# Reshaping a minibinder against a fission yeast Rho GTPase-activating protein

We begin with a 64-residue minibinder whose three helices lie against a largely helical patch of its target, the putative Rho GTPase-activating protein C1565.02c from Schizosaccharomyces pombe.

Here is the target sequence: GPEFEHDLERLCFIGGYDNDNDKVIVVVTKNLELFKKYDDINLIKEAYNHVHKLIQKDERYTAVFFAHDSTVFSYLGLSLKAYYGMDYYLHKNVKAVYVIHTDWMSKVAIRTLLSIASPKFTRKFRYLNSISDLNKYIPLSHLKLPPIVYEFDRNVEPA

And here is the starting design: DDDDIDDLFDPTSGNLKERVKAVIPVLEKLIKKAKKSGSSGSELKVKQLRALLSSAKEFLKKLD

Co-folded model of the target and the binder:
Amino acid sequence: GPEFEHDLERLCFIGGYDNDNDKVIVVVTKNLELFKKYDDINLIKEAYNHVHKLIQKDERYTAVFFAHDSTVFSYLGLSLKAYYGMDYYLHKNVKAVYVIHTDWMSKVAIRTLLSIASPKFTRKFRYLNSISDLNKYIPLSHLKLPPIVYEFDRNVEPA
Amino acid sequence: DDDDIDDLFDPTSGNLKERVKAVIPVLEKLIKKAKKSGSSGSELKVKQLRALLSSAKEFLKKLD
């Protein structure tokens, strides 16, 4: 329904374009929590159906994950199902994957996942502490990001 | 630090089962290191690492 598609757009959307005018797809992993209200759905399948609408098979793109407070990386089985649900062209055509607000545990979880699923894909990952660090690779002036990701940036350095 | 994590996760050419087997000792080593550090947040790190380790062992059993 319309609520479900709106929640998919909150989870994953085109945030803008990089310096090569290629799409930047943004994933706000905190918004996976929005899907707790839906019963009996194959979220991984629906998420990838949504992504297939955003990124075409012949398009290079960059992915930016905002991972603050996300526990999804700690659940290996779910993460592997998500990874194996990814169409090959998404692996092939991604220029880089930036994970913003990566804490130590999230990095360990991602490295565990990639070591199991696709060791070669690890080279495409860059782990950044803040949105300002992303600016070194993708000018923020090219991106339209929801306020929640800026709230994460203010809170990324608690002891 | 983050650099230590990268050094511990070497690329492997093994099959899926072998790759799952390979991450288990890495996670065990990280648990030992986290317990030894005694730093702020080390208890949470150990808890989270044990959950991840348990998930990897459970996945390995499904491959057997």

From the binder's first helix, Ile5 rests against the target's Trp104 and its neighbours, while Asp6 pairs with the target's Lys107 and Arg111. The following loop sets Phe9 against target Arg111 and Thr112. The second helix gathers Leu16, Arg19, Val20 and Val23 around target Ile116, and the third lays Gln48, Leu49 and Leu52 along target Met105.

Every structure and binding effect we discuss is computed, not measured. Each round makes substitutions in the working design, meaning the best binder so far.

## Round 1: isoleucine 5 to threonine, phenylalanine 9 to leucine, leucine 52 to aspartate

All three residues face the target: Ile5 touches its Trp104, Lys107, Val108 and Arg111, Phe9 its Arg111 and Thr112, and Leu52 its Met105, Val108, Ala109 and Thr112.

The predicted effect is strongly negative, and no reliable pose emerges. Burying aspartate's charge against a mostly nonpolar surface is a plausible cost, though the smaller side chains at 5 and 9 may contribute.

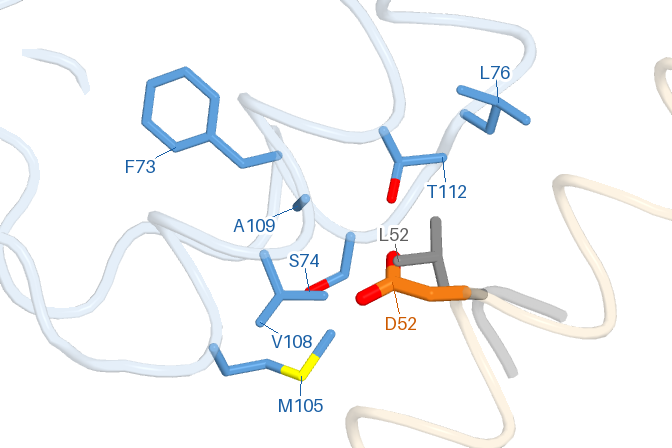
Leucine 52 to aspartate, laid onto the earlier pose near target Met105, Val108 and Ala109, with the old side chain gray, the new one orange and target residues blue. Each close-up shows one of several predicted models, with close polar atoms joined by dashes; the text counts only contacts that most of the models share.

## Round 2: arginine 19 to leucine, leucine 52 to phenylalanine

Arg19, in the second helix, lies against target Ile116 and Pro119 and hydrogen-bonds to the Ile116 backbone. Leu52 covers the patch around target Val108.

This variant ranks far lower and cannot be placed with confidence. Leucine's side chain cannot make arginine's hydrogen bond, and a rigid ring may fit poorly at 52; either could be responsible.

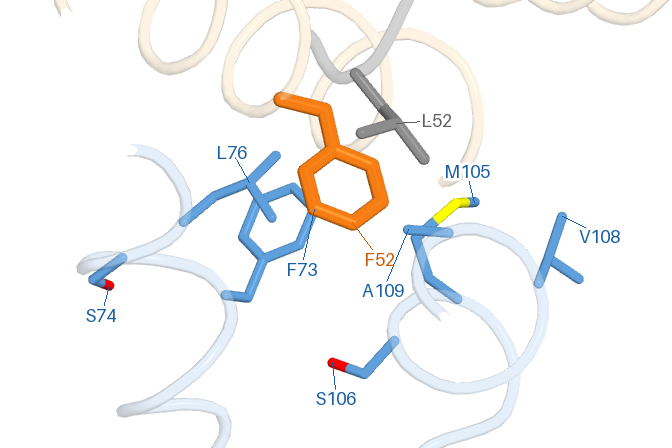
Leucine 52 to phenylalanine, with target Phe73, Leu76, Met105 and Val108.

## Round 3: glutamine 48 to glycine, leucine 49 to arginine

These third-helix neighbours both touch target Met105, and Leu49 also reaches target Trp104.

The result is expected to be a much weaker binder, and its position on the target is uncertain. Glycine may loosen the helix, while arginine brings a charge to what was a hydrophobic contact.

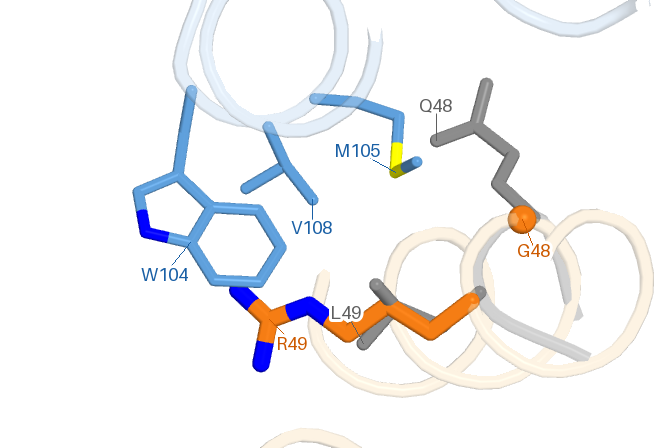
Glutamine 48 to glycine and leucine 49 to arginine, laid onto the earlier pose by target Trp104, Met105 and Val108.

## Round 4: isoleucine 5 to tryptophan

Now Ile5 changes alone, in its seat among target Trp104, Lys107, Val108 and Arg111.

The design ranks far worse, with no dependable pose. Here we can blame a single substitution, and the likely reason is that tryptophan is too bulky for the space isoleucine fills.

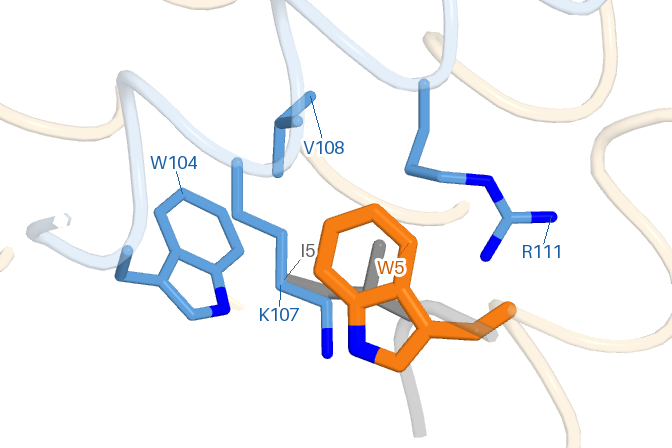
Isoleucine 5 to tryptophan, laid onto the earlier pose among target Trp104, Lys107, Val108 and Arg111.

## Round 5: aspartate 6 to glutamate, arginine 19 to leucine

Asp6 forms salt bridges with target Lys107 and Arg111, and Arg19 bonds to the backbone of target Ile116.

The predicted effect is sharply negative, leaving the pose unresolved. Glutamate keeps the charge, so suspicion falls on losing Arg19, as in round 2, although the longer acid could also matter.

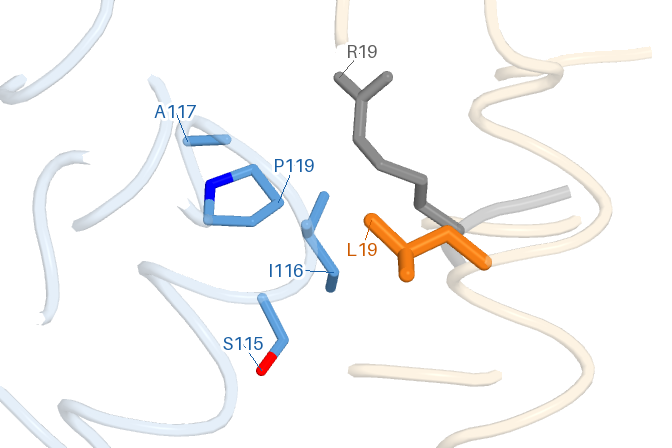
Arginine 19 to leucine, laid onto the earlier pose beside target Ser115, Ile116, Ala117 and Pro119.

## Round 6: valine 20 to threonine, leucine 52 to methionine

Val20, in the second helix, touches target Ile116. Leu52 sits on target Met105, Val108, Ala109 and Thr112.

The modelled interface improves, and both substitutions enter the working design. The new residues keep those partners, while the binder's Leu30 gains target Trp104 and its Phe59 gains target Ile116. Flexible, nonpolar methionine may let the helices settle better, but we cannot separate its share from threonine's.

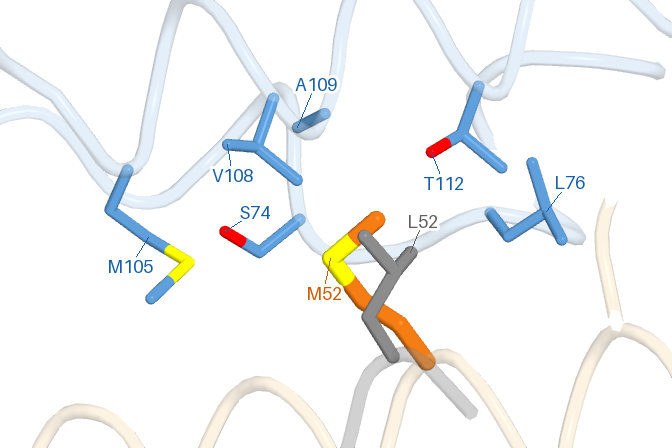
Leucine 52 to methionine, with target Met105, Val108, Ala109 and Thr112.

## Round 7: proline 11 to isoleucine

Pro11 sits in the loop after the first helix and makes no consistent contact with the target.

The variant ranks higher, so we carry Ile11 forward. It touches target Ser115, as the binder's Arg19 now does too, and Ile5 regains its contact with target Arg111. Replacing proline probably frees the loop's backbone while supplying a side chain that reaches the target.

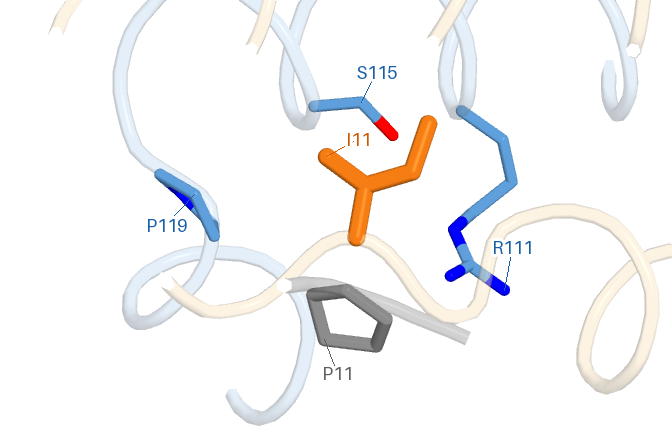
Proline 11 to isoleucine, with target Arg111, Ser115 and Pro119.

## Round 8: glutamine 48 to arginine

Gln48 leans on target Met105 from the third helix, and arginine adds length and charge.

The ranking is about the same, so the working design stands. Arg48 still touches Met105, presumably through the nonpolar stem it shares with glutamine.

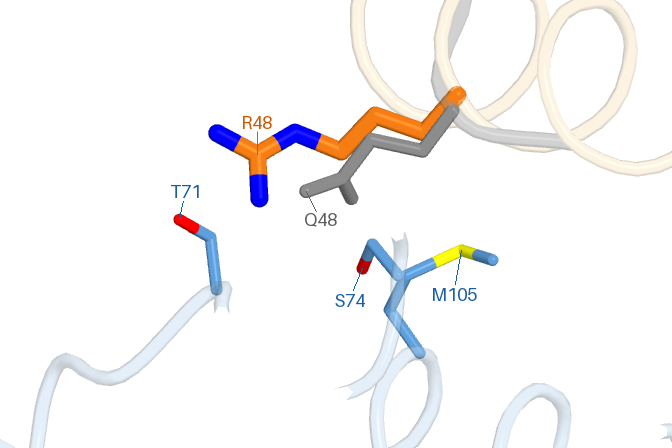
Glutamine 48 to arginine, with target Thr71, Ser74 and Met105.

## Round 9: glutamine 48 to asparagine

The same glutamine, against target Met105, now becomes a shorter amide.

The predicted effect is roughly neutral, and Gln48 stays. Asn48 holds the Met105 contact, though the binder's Met52 loses target Thr112. Position 48 appears tolerant of different lengths.

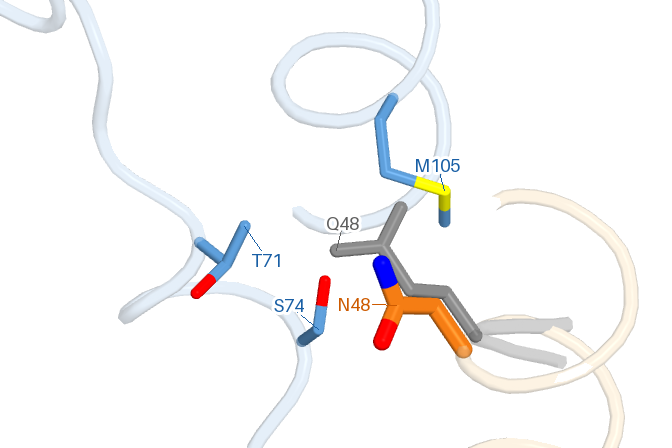
Glutamine 48 to asparagine, with target Thr71, Ser74 and Met105.

## Round 10: isoleucine 11 to phenylalanine, threonine 20 to tyrosine, lysine 45 to isoleucine

Ile11 meets target Ser115, Thr20 only grazes target Ile116, and Lys45, in the third helix, lies against target Trp104.

This combination ranks much lower and yields no trustworthy pose. The new rings may crowd the interface, or isoleucine may lack lysine's reach; we cannot tell which.

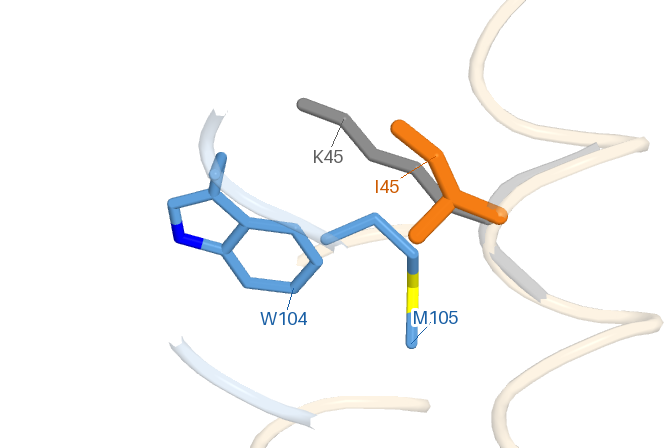
Lysine 45 to isoleucine, laid onto the earlier pose near target Trp104 and Met105.

## Round 11: lysine 45 to arginine

Here Lys45, beside target Trp104, gives way to another long, positive residue.

The modelled interface is essentially unchanged, and the substitution is not kept. Arg45 touches the same tryptophan, suggesting that the two side chains do much the same job.

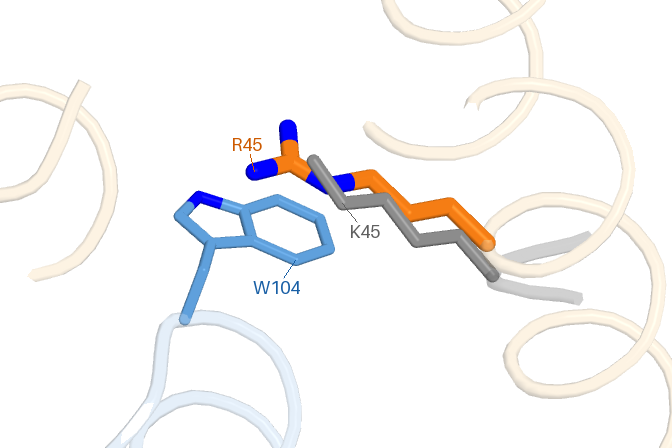
Lysine 45 to arginine, with target Trp104.

## Round 12: leucine 16 to methionine, lysine 45 to arginine, alanine 56 to valine

Leu16, in the second helix, contacts target Ile116. In the third, Lys45 contacts target Trp104 and Ala56 just brushes target Leu76.

This design is expected to be a stronger binder, and all three substitutions carry forward. Met16 keeps Ile116 and adds target Tyr83 and Tyr84. Arg45 shifts to target Met105, and Val56 skims target Leu76, Leu80 and Thr112.

Elsewhere in the binder, Asp2 gains a salt bridge to target Lys107, Arg19 a hydrogen bond to the backbone of target Ala117, and Gln48 a contact with target Phe73. Meanwhile Arg19, Leu49 and Met52 let go of target Pro119, Trp104 and Ser74, respectively. Methionine's reach toward the tyrosines is an attractive explanation, since Arg45 alone was neutral, but no variant isolates it.

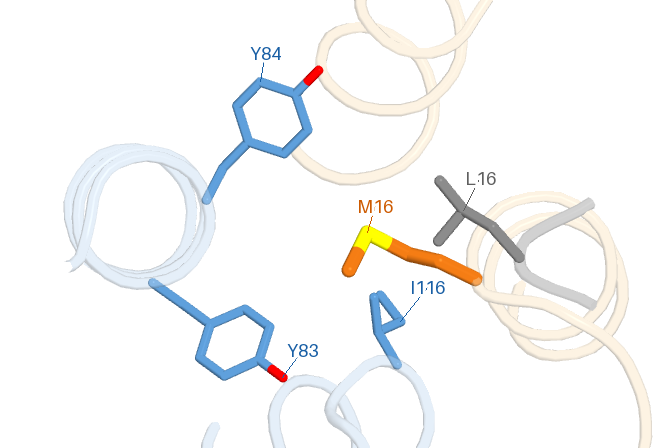
Leucine 16 to methionine, with target Tyr83, Tyr84 and Ile116.

## Round 13: lysine 62 to methionine

Lys62, near the end of the third helix, rests on target Tyr84.

The variant ranks about level with the working design, which keeps its lysine. Met62 makes the same contact, so the side chain's nonpolar length probably matters more than its charge.

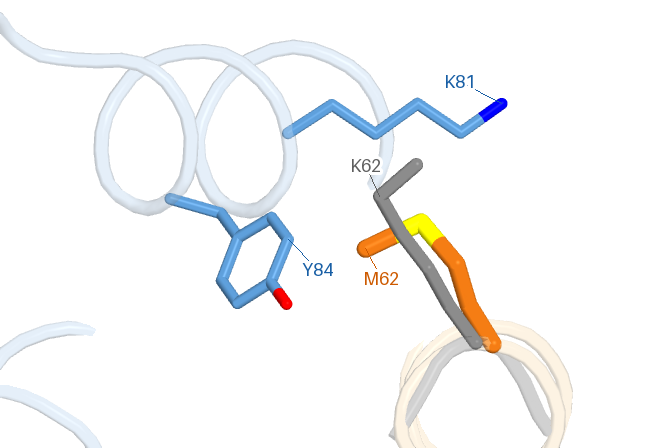
Lysine 62 to methionine, with target Lys81 and Tyr84.

## Round 14: aspartate 6 to alanine, phenylalanine 9 to tyrosine, methionine 52 to phenylalanine

Asp6 pairs with target Arg111. Phe9 hydrogen-bonds to that arginine through its backbone and lies against it and target Val108 and Thr112. Met52 spans target Phe73, Leu76, Met105, Val108 and Ala109.

The modelled interface deteriorates. Ala6 has no lasting contact, Tyr9 retains only its packing against Arg111, and Phe52 trades Phe73 and Val108 for target Ser74 and Thr112. The binder's Val23, Arg45 and Lys62 also lose contacts. The missing salt bridge and ill-fitting rings could each contribute.

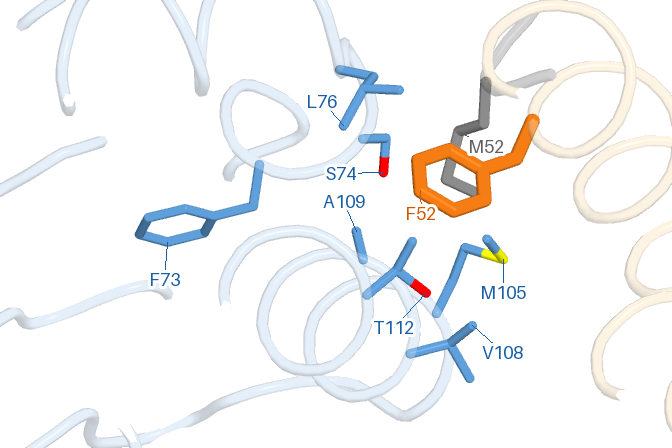
Methionine 52 to phenylalanine, with target Phe73, Leu76, Met105 and Thr112.

## Round 15: phenylalanine 9 to methionine, leucine 30 to phenylalanine, glutamine 48 to aspartate

Phe9 covers target Val108, Arg111 and Thr112. Leu30, in the second helix, meets target Trp104 and Val108, and Gln48 meets target Phe73 and Met105.

The predicted effect is negative. Met9 keeps only its packing against Arg111, and Phe30 only Val108, while Asp48 holds its partners. The binder's Leu8 picks up target Arg111 and Ser115, but Asp2 and Val23 lose packing. Poorer coverage of the target helix seems the likeliest cost.

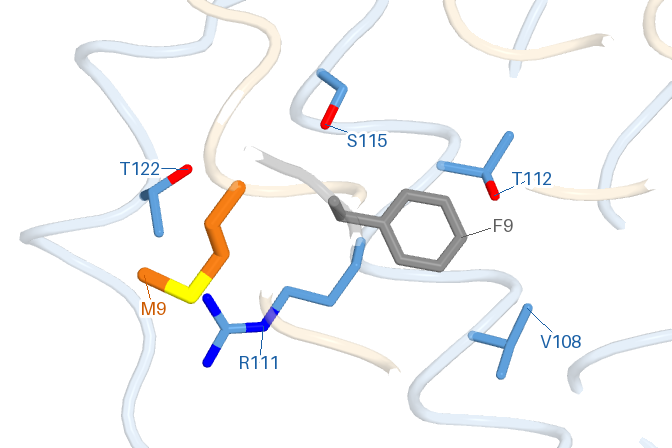
Phenylalanine 9 to methionine, with target Val108, Arg111, Thr112 and Ser115.

## Round 16: phenylalanine 9 to leucine, proline 25 to lysine

Phe9 has those same partners, whereas Pro25, in the second helix, has no regular contact with the target.

The pair ranks worse. Leu9 merely touches target Arg111, without the backbone hydrogen bond, and Lys25 finds no steady partner. The binder's Leu8 again engages target Arg111 and Ser115, but Asp2 and Asp6 lose their salt bridges. The phenyl ring may help position the first helix, though an effect of Lys25 on the fold remains possible.

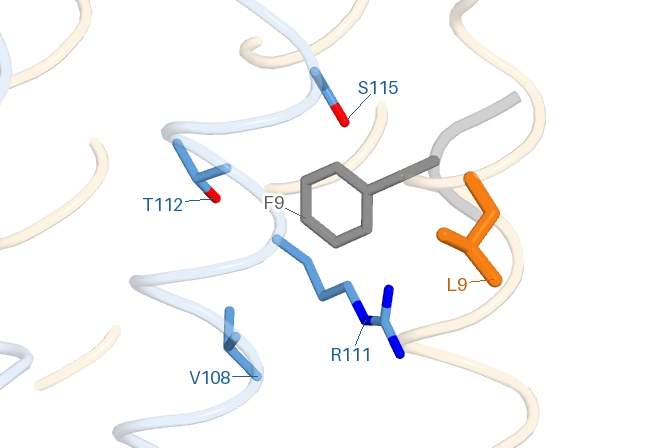
Phenylalanine 9 to leucine, with target Val108, Arg111, Thr112 and Ser115.

## Round 17: aspartate 2 to arginine, threonine 20 to tyrosine, leucine 49 to tyrosine

Each helix changes here. Asp2 pairs with target Lys107, Thr20 touches target Ile116, and Leu49 touches target Met105.

The variant ranks far lower and adopts a different pose. Arg2 has no stable partner. Tyr20 lies against target Lys81, Tyr84 and Gly85, bonding to the Lys81 backbone, while Tyr49 meets target Thr112 and Ile116 and bonds to target Ser115. Charge reversal and added bulk plausibly disfavor the original arrangement, and the new hydrogen bonds do not make up for it.

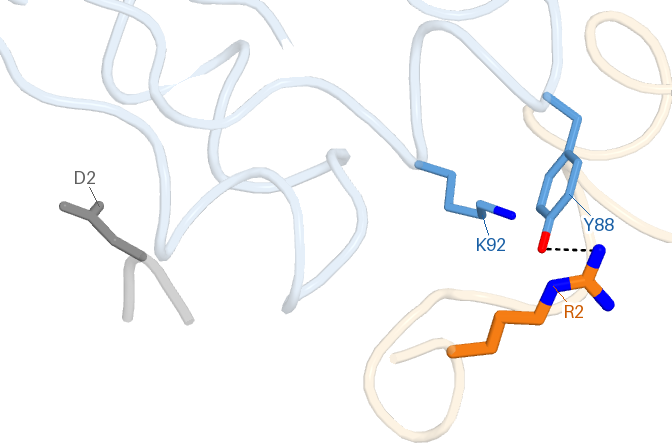
Aspartate 2 to arginine, with the old binder laid onto the new pose near target Tyr88 and Lys92.

## The final design

The best design overall comes from round 12: DDDDIDDLFDITSGNMKERTKAVIPVLEKLIKKAKKSGSSGSELRVKQLRAMLSSVKEFLKKLD

It carries proline 11 to isoleucine, leucine 16 to methionine, valine 20 to threonine, lysine 45 to arginine, leucine 52 to methionine and alanine 56 to valine. It ranks far higher than the starting design, and its interface is predicted with confidence.

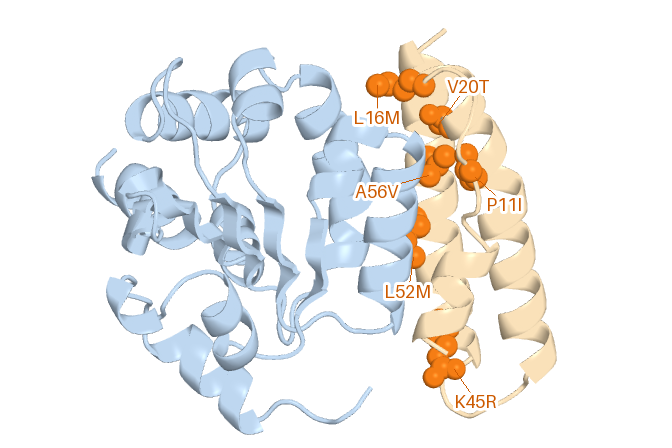
The whole final complex, with the target pale blue, the binder pale orange and side chains that differ from the start as orange spheres.

## What this target wants from a binder

The predictions favor closely fitted hydrophobic cover along the target helix from Trp104 to Thr112. On the binder, that means isoleucine at 5, phenylalanine at 9, leucine at 30 and 49, and flexible methionine at 52, with aspartates at 2 and 6 facing target Lys107 and Arg111.

Around target Ser115 to Ala117, they favor isoleucine over proline at binder position 11, arginine at 19 to bond with the backbone, and compact residues at 20 and 23. The binder's Met16, Phe59 and Leu63 extend the nonpolar cover to target Tyr84. Binder positions 45, 48 and 62 look more forgiving, accepting arginine, arginine or asparagine, and methionine, respectively.

The clearest thing to avoid is tryptophan at 5. With less certainty, because these substitutions come in combinations, the predictions also disfavor replacing the binder's Phe9, Arg19 or interface aspartates, putting rings at 20, 30, 49 or 52, and introducing charge at 49 or 52.